A tyrosine stands at the start of a glycine-rich stretch in one loop of the target, a bacterial DUF1573 domain-containing protein. In this study a 119-residue nanobody was altered round by round, and each variant was compared with the working design, the best one so far. All structures and binding effects were model predictions, and experiments might show otherwise.

Target sequence: MSSSAAGTIYASSNPAVVSVDREGSCTVIGSGLAVITIDNGGVRDFVTFAVDGGNPFQAIDLSDQVAIQRGSLQVESNPRVMRTHHQQVTIKNTTALPLPGPLFLEIFGLPERIITYGGNGRGRYQLTLPRDELSLAPAESVAIDLDFLNQGKAPIEYTAKVYHGRVR

Starting nanobody: QVQLVESGGGLVQAGGSLRLSCAASGYTSSIQFAGWYRQAPGKERELVAGIVFANDNTYYADSVKGRFTISRDNAKNTVYLQMNSLKPEDTAVYYCAALPRLNRGEHYWGQGTQVTVSS

The two are predicted to dock like this:
């Protein structure tokens, strides 16, 4: 953490992406995400950097910075022929820094006979941040609903990750 | 509301082919998945083929893989089921179904079209 003579403190969340000196001058070092904190007497502001290295479709894994909570699987009211299941998934920013959007959820390892049909149809779901914000604030949560058709007896099990990026 | 109307069913000899059509009308932009289901007498309705609208990925029941092909025409709001190499066990009422994301408590069904395969 760096500070100026006027009492402003600057810090980079990832100096390997963006460094900041005591005067607040930022230098781009590498690709990735960085958040610069500007703290003056306890009043905080943030500047976010997304440095993609020239690949606008490269997703950046943020899974270690969120808590992913999966709600109960619920079955739709027409059980005779469609085994549709719904699950709300809540993603909470567990860090003290904003997570810059856009964000998406990706799920993996879904058994073959279980069909997901929301998002991009391949297990990626674009997140809608609260109040049209550009980032997910510290301790803030966003929820998304997942939809499955389960044709077999296999349980609906998957692993989940959260990324900075856009679903294509 | 979405309305679905099936057509193309009928009587066919084993080994023959039929093409089913499902025309959708109303608020069709909400549809995320469409499929063909079938129900034989005394049996539960089963998913035969489905298509995910986001990417046109298709799914088939094991009993029909390689014989049936689902497709759609977005301009006509129509989903098709091409059924080849038909067997007597394919005899059933075939229903078109559509699943919207925004209305999980409501699945849209057509009236059904009879397919009868004689030996």
């Amino acid at each position: 953490m760096s500070s100026s003579a006027a009492g402003t403190i600057y810090a980079s969340s990832n100096p390997a992406v963006v460094s900041v000196d005591r005067e607040g001058s930022c230098t781009v070092i590498g690709s990735g995400l960085a958040v610069i904190t500007i703290d003056n007497g306890g009043v905080r502001d943030f500047v976010t950097f997304a440095v993609d290295g020239g690949n606008p479709f490269q997703a950046i894994d943020l899974s270690d910075q969120v808590a992913i909570q999966r709600g109960s699987l619920q079955v739709e009211s027409n059980p005779r022929v469609m085994r549709t299941h719904h699950q709300q998934v809540t993603i909470k920013n567990t860090t003290a820094l904003p997570l810059p959007g856009p964000l998406f959820l990706e799920i993996f390892g879904l058994p073959e006979r279980i069909i997901t049909y929301g998002g991009n149809g391949r297990g990626r779901y674009q997140l809608t941040l609260p109040r049209d914000e550009l980032s997910l604030a510290p301790a803030e949560s966003v929820a998304i609903d997942l939809d499955f058709l389960n044709q077999g007896k296999a349980p609906i099990e998957y692993t989940a990750k959260v990324y900075h990026g856009r679903v294509r | 509301q979405v309305q679905l109307v099936e057509s193309g069913g009928g009587l066919v000899q084993a080994g023959g082919s039929l093409r089913l059509s499902c025309a959708a009308s109303g608020y069709t932009s909400s549809i995320q998945f469409a499929g063909w289901y079938r129900q034989a007498p005394g049996k539960e309705r089963e998913l035969v083929a489905g298509i995910v609208f986001a990417n046109d990925n298709t799914y088939y029941a094991d009993s029909v893989k390689g014989r049936f092909t689902i497709s759609r025409d977005n301009a006509k709001n129509t989903v098709y089921l091409q059924m080849n190499s038909l067997k007597p066990e394919d005899t059933a009422v075939y229903y078109c179904a559509a699943l919207p994301r925004l209305n999980r408590g409501e699945h849209y069904w057509g009236q059904g079209t009879q397919v009868t395969v004689s030996s």

Residues are numbered sequentially along each chain, without an antibody numbering scheme. All substitutions were in the binder.

The first round made Gly105→Arg in CDR3. The starting design could not be placed reliably on the target, so the glycine had no known partners. The predicted verdict on binding was an improvement, and the variant became the working design. Arg105 formed no consistent contact, which left the gain unexplained.

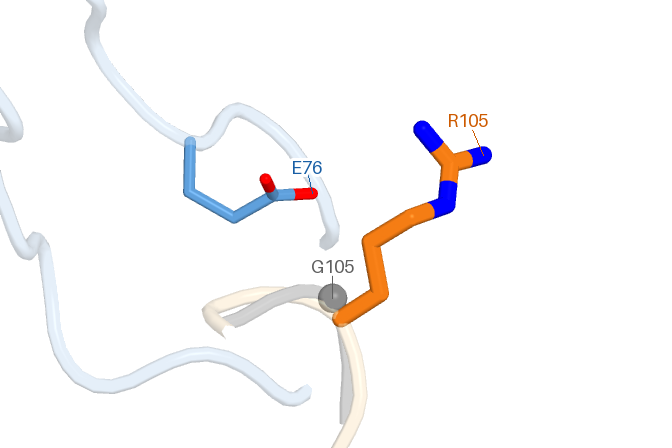
Gly105→Arg beside target Glu76, with the old side chain in gray, the new one in orange and target residues in blue. Here and below, any dashes link polar atoms that lie close in one sampled model; the discussion ignores those that don't recur across predictions.

Arg104→Pro replaced the neighboring CDR3 residue, which lay against target His86. Introducing it brought no real shift in predicted binding, and it was not kept. The proline had no lasting partner, while binder His107 gained a hydrogen bond to target Thr84. The His86 contact seemed dispensable.

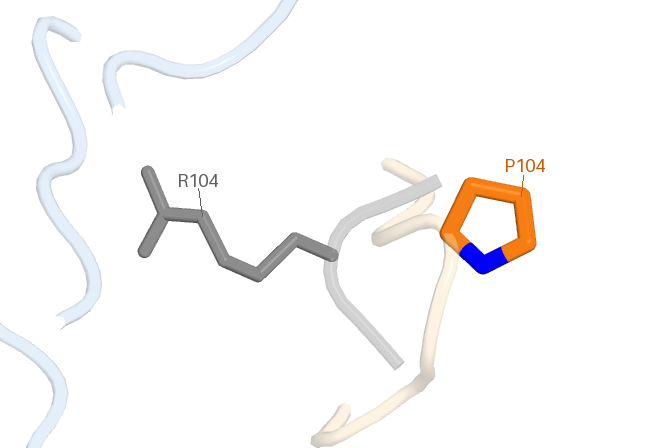
Arg104→Pro, with the old binder laid onto the new pose and no target residue close enough to be drawn.

Val52→Phe/Leu102→Phe enlarged two side chains. Val52 in CDR2 rested on the target's loop tyrosine, Tyr117, and Leu102 in CDR3 grazed target Asp145 and Asp147. The computed effect on binding was strongly unfavorable, and the pair was discarded. No reliable binding mode remained. Crowding at Tyr117 was a possible cause, but either ring could have been responsible.

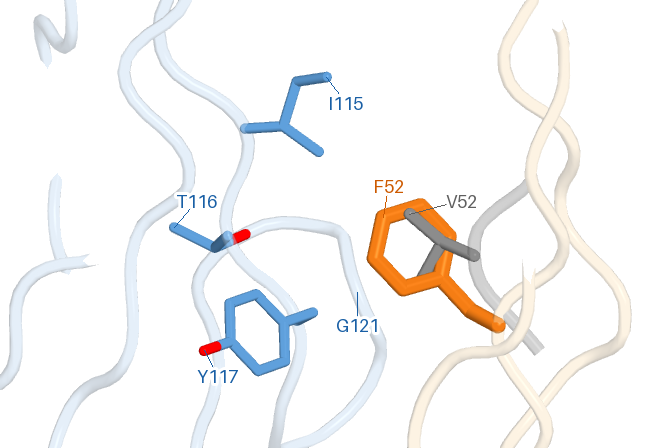
Val52→Phe among target Ile115, Thr116, Tyr117 and Gly121.

Asn55→Gln/Leu99→Ser came next. Asn55 in CDR2 hydrogen-bonded to the backbone of target Asn120 and Gly121, while Leu99 in CDR3 nestled against target Met82, Thr84 and Tyr117. With both substitutions in place, the binder was predicted to bind much worse, and they were dropped. The model could no longer settle on an orientation. A longer amide might have overshot the loop backbone, or serine might have left a hydrophobic gap.

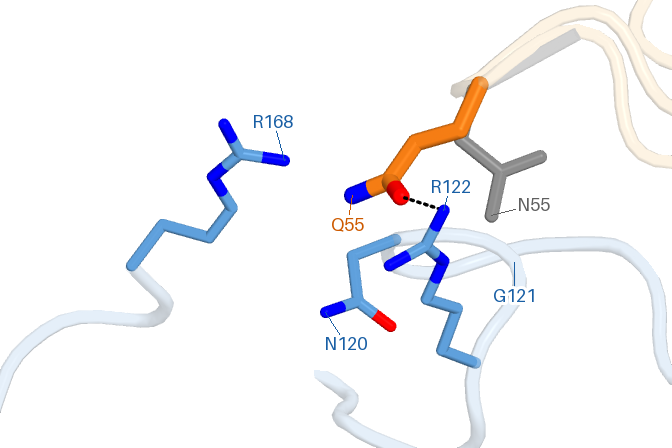
Asn55→Gln near target Asn120, Gly121, Arg122 and Arg168.

Asn57→Phe altered a CDR2 residue that only brushed target Gly121 and Arg122. In the model, the variant appeared to underperform the working design, and it was set aside. Its placement became uncertain, a loss that the faint original contacts did not explain.

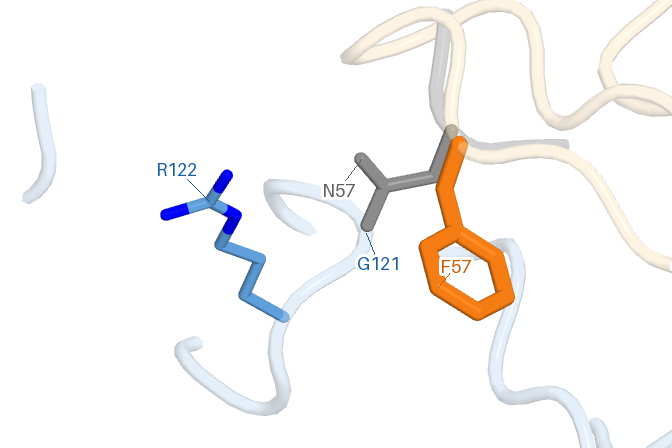
Asn57→Phe beside target Gly121 and Arg122.

Asn57→Trp/His107→Ala changed the same asparagine together with a CDR3 histidine that leaned on target Val81. The predicted verdict was steady binding, so the working design stood. Trp57 lay against target Ile115 and Arg122, Ala107 met target Met82, and binder Asn55 lost its hydrogen bond to Gly121. Gains and losses may have canceled. Since tryptophan was accommodated here, bulk alone was an unlikely explanation for the phenylalanine result.

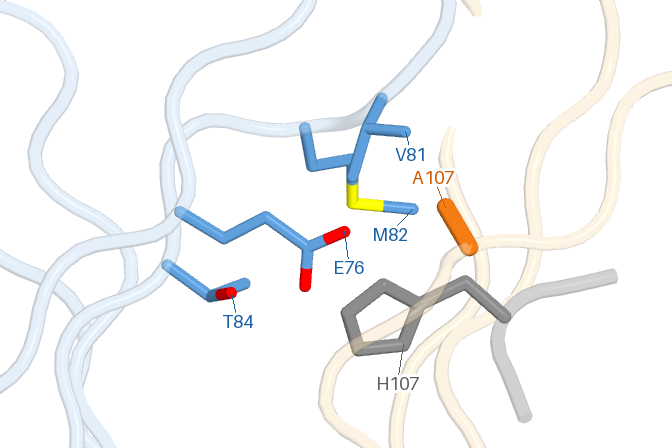
His107→Ala near target Glu76, Val81, Met82 and Thr84.

Asn55→Ser shortened the side chain that bonded to the backbone of target Asn120 and Gly121. Introducing it gave an improvement in predicted binding, and it was carried forward. Serine kept the bond and close contact with Gly121, gave up the bond to Asn120, and settled against target Arg122, to which its own backbone now hydrogen-bonded. Binder Gln32 also reached Tyr117. The smaller polar group probably let CDR2 draw closer to the glycine-rich loop.

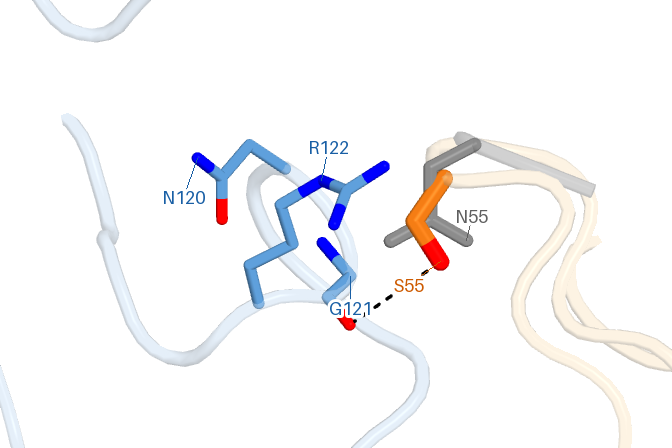
Asn55→Ser beside target Asn120, Gly121 and Arg122.

Val52→Asn/His107→Gln placed amides at two sites. Val52 still rested on Tyr117. His107 now hydrogen-bonded to target Thr84 and the backbone of Glu76 and Asn78, and touched Ser77 and Met82. The modelled effect on binding was sharply unfavorable, and neither substitution was retained. Asn52 bonded to the backbone of target Thr116, and Gln107 to that of Met82 while also touching Val81. However, Tyr117 lost its packing with binder positions 52 and 33, and Ser55 parted from Arg122. The new hydrogen bonds apparently could not replace what was lost, though the blame could not be divided.

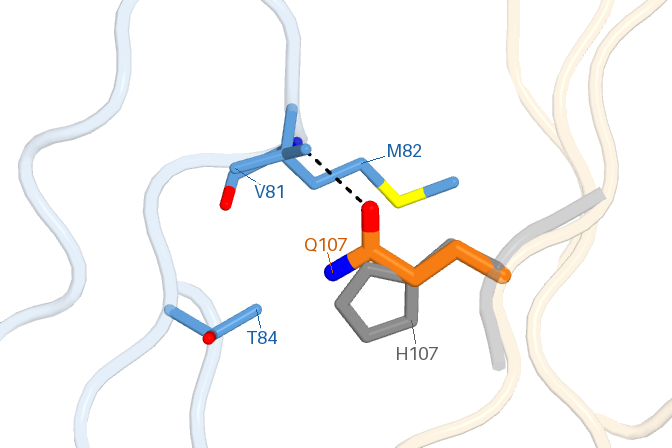
His107→Gln near target Val81, Met82 and Thr84, with the old binder laid onto the new pose.

Leu99→Gln changed only the leucine that sat against target Met82, Thr84 and Tyr117. With it in place, the binder was expected to bind far worse, and leucine stayed. Glutamine still touched Met82 and Tyr117 and even hydrogen-bonded to the tyrosine. New contacts appeared elsewhere, including binder Leu47 with target Leu149 and binder Trp109 with the backbone of target Arg80. The likely cost was stripping water from an amide in a largely hydrophobic patch, a reading consistent with the earlier pair containing Ser99.

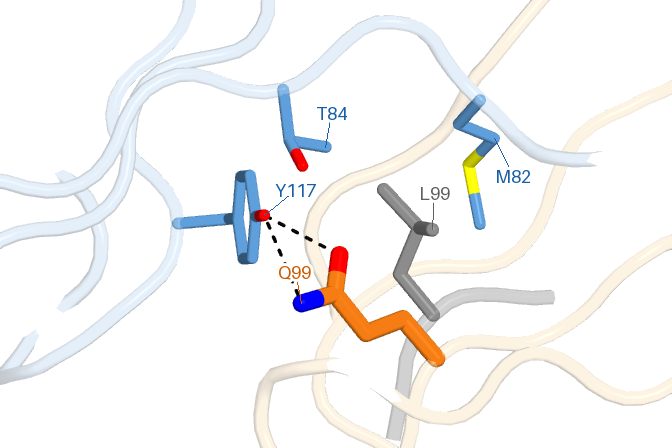
Leu99→Gln among target Met82, Thr84 and Tyr117.

Phe33→Leu/Ser55→Pro involved CDR1 and CDR2. Phe33 spanned target Ile115, Tyr117 and Leu149, while Ser55 held Gly121 and Arg122. The variant appeared to fall far short of the working design in predicted binding and was abandoned. No dependable complex emerged. Leucine offers less surface than phenylalanine, and proline lacks both a hydroxyl and a backbone NH, so either could have undone the fit.

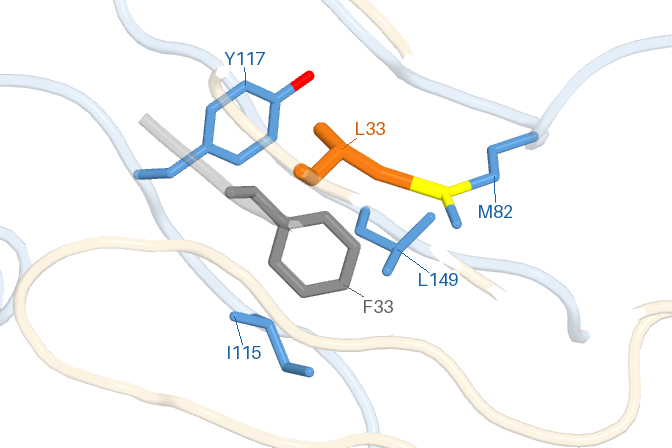
Phe33→Leu among target Met82, Ile115, Tyr117 and Leu149.

Pro100→Thr/His107→Pro removed one CDR3 proline and added another. Pro100 had no regular partner, whereas His107 engaged target Glu76, Ser77, Asn78, Met82 and Thr84. The computed verdict was improved binding, and this became the working design. Neither new residue made a persistent contact. Instead, binder Leu99 reached target Leu149, the backbone of Arg104 bonded to Tyr117, and Arg105 came against His86. Because proline restricts the backbone, the pair probably reshaped CDR3, but neither substitution could be credited alone.

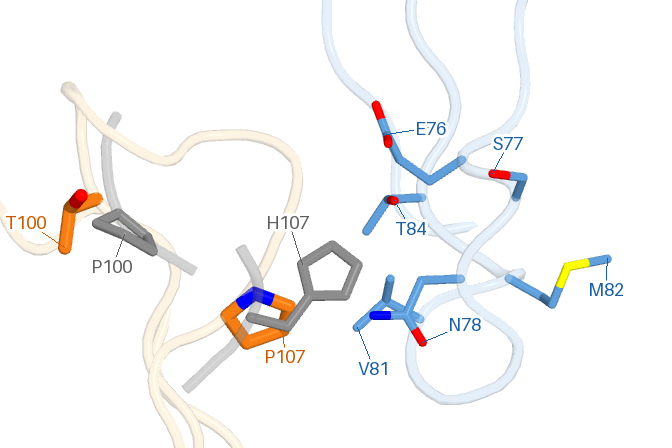
Pro100→Thr/His107→Pro, with target Glu76, Ser77, Asn78, Val81, Met82 and Thr84.

Ala54→Asn modified a CDR2 residue that touched target Asn120. Introducing it produced essentially no shift in predicted binding, and alanine was retained. Asparagine kept that contact and added a hydrogen bond to the backbone of target Gly119, while binder Glu106 no longer sat close to the like charge of target Glu76. The new bond may merely have replaced one to water.

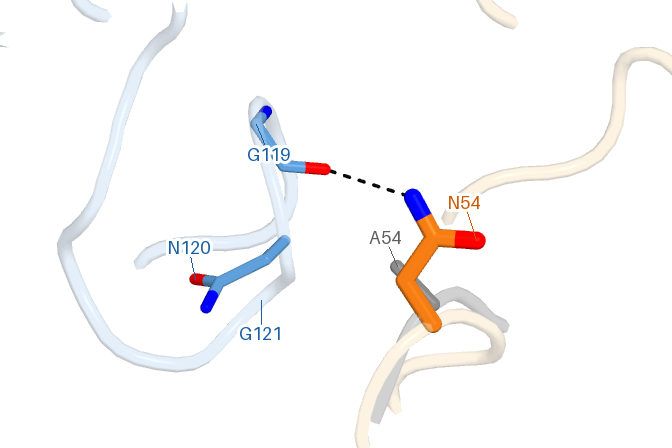
Ala54→Asn beside target Gly119, Asn120 and Gly121.

Leu99→Ile exchanged the leucine, now against target Tyr117 and Leu149, for its isomer. The predicted effect on binding was about null, and it was not adopted. Isoleucine kept Tyr117 and traded Leu149 for Met82, which binder Phe33 also reached, and the Glu106 to Glu76 approach again disappeared. Set beside the glutamine result, this suggested that hydrophobicity mattered more here than exact shape.

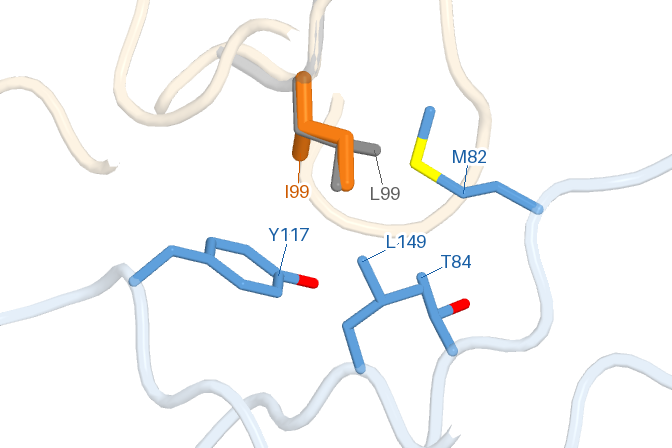
Leu99→Ile among target Met82, Thr84, Tyr117 and Leu149.

Arg104→Pro was tried again in a changed setting, for the arginine now formed salt bridges with target Asp145 and Asp147 besides its backbone bond to Tyr117. With proline in place, the binder was predicted to bind about the same, and arginine stayed. The salt bridges vanished, but the backbone bond and packing against Asp147 survived. The charge may have been redundant, since Arg105 paired with the same aspartates in the working design.

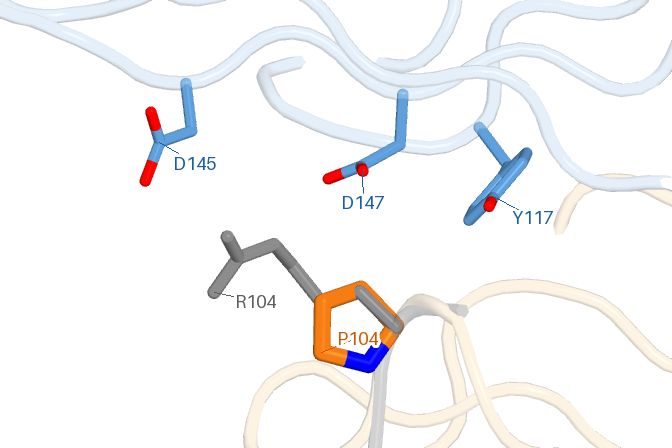
Arg104→Pro near target Tyr117, Asp145 and Asp147.

Glu106→Asp shortened the CDR3 acid that lay near target Glu76. In the model, the variant appeared to match the working design, and it was not taken up. Aspartate had no stable contact with the target, so the repulsion it removed had probably been weak.

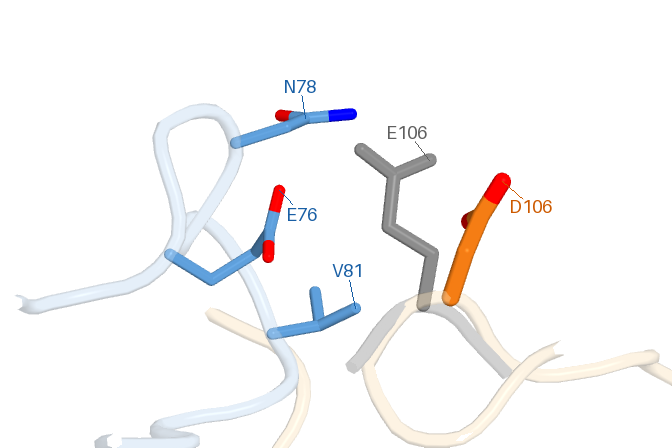
Glu106→Asp near target Glu76, Asn78 and Val81.

The best design was the one from the eleventh round, carrying Asn55→Ser/Pro100→Thr/Gly105→Arg/His107→Pro. It was predicted to bind far better than the starting nanobody, although its modelled interface was only moderately certain.

Final nanobody: QVQLVESGGGLVQAGGSLRLSCAASGYTSSIQFAGWYRQAPGKERELVAGIVFASDNTYYADSVKGRFTISRDNAKNTVYLQMNSLKPEDTAVYYCAALTRLNRREPYWGQGTQVTVSS

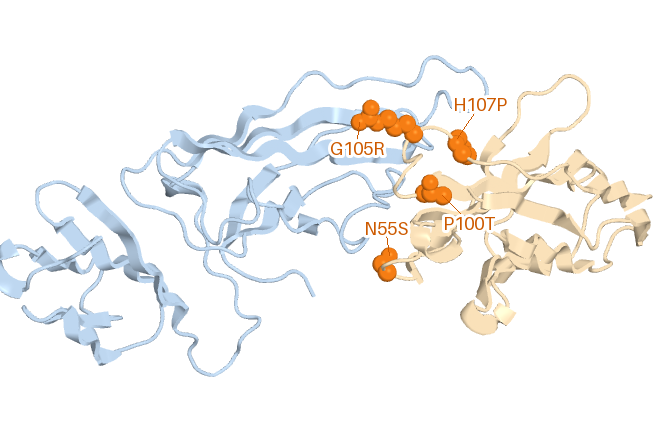
The final complex, with the target in pale blue, the binder in pale orange and the side chains that differ from the start as orange spheres.

The predictions favored a binder that surrounded target Tyr117 and its neighbors Ile115 and Leu149 with largely nonpolar surface, supplied by Gln32, Phe33, Val52, Tyr59 and Leu99. Position 99 was best filled by leucine or isoleucine. Phe33 and Val52 looked worth keeping, although they were changed only in paired substitutions. Against the glycine-rich loop, the preference at binder position 55 was for a small hydrogen-bonding residue, serine.

In CDR3, the favored arrangement combined threonine at 100 with proline at 107, a backbone bond from position 104 to Tyr117, and arginine at 105. In the final model that arginine paired with target Asp145 and Asp147, touched Glu76 and His86, and bonded through its backbone to Thr84. A salt bridge from framework Asp62 to target Arg113 was also present but untested.

The predictions argued against a polar side chain at 99, against phenylalanine at 57 and, less certainly, against bulky or polar replacements at 52 and glutamine or proline at 55. They gave no reward for an extra hydrogen bond at 54 or a shorter acid at 106, and favored preserving the hydrophobic fit around Tyr117 over adding polar contacts.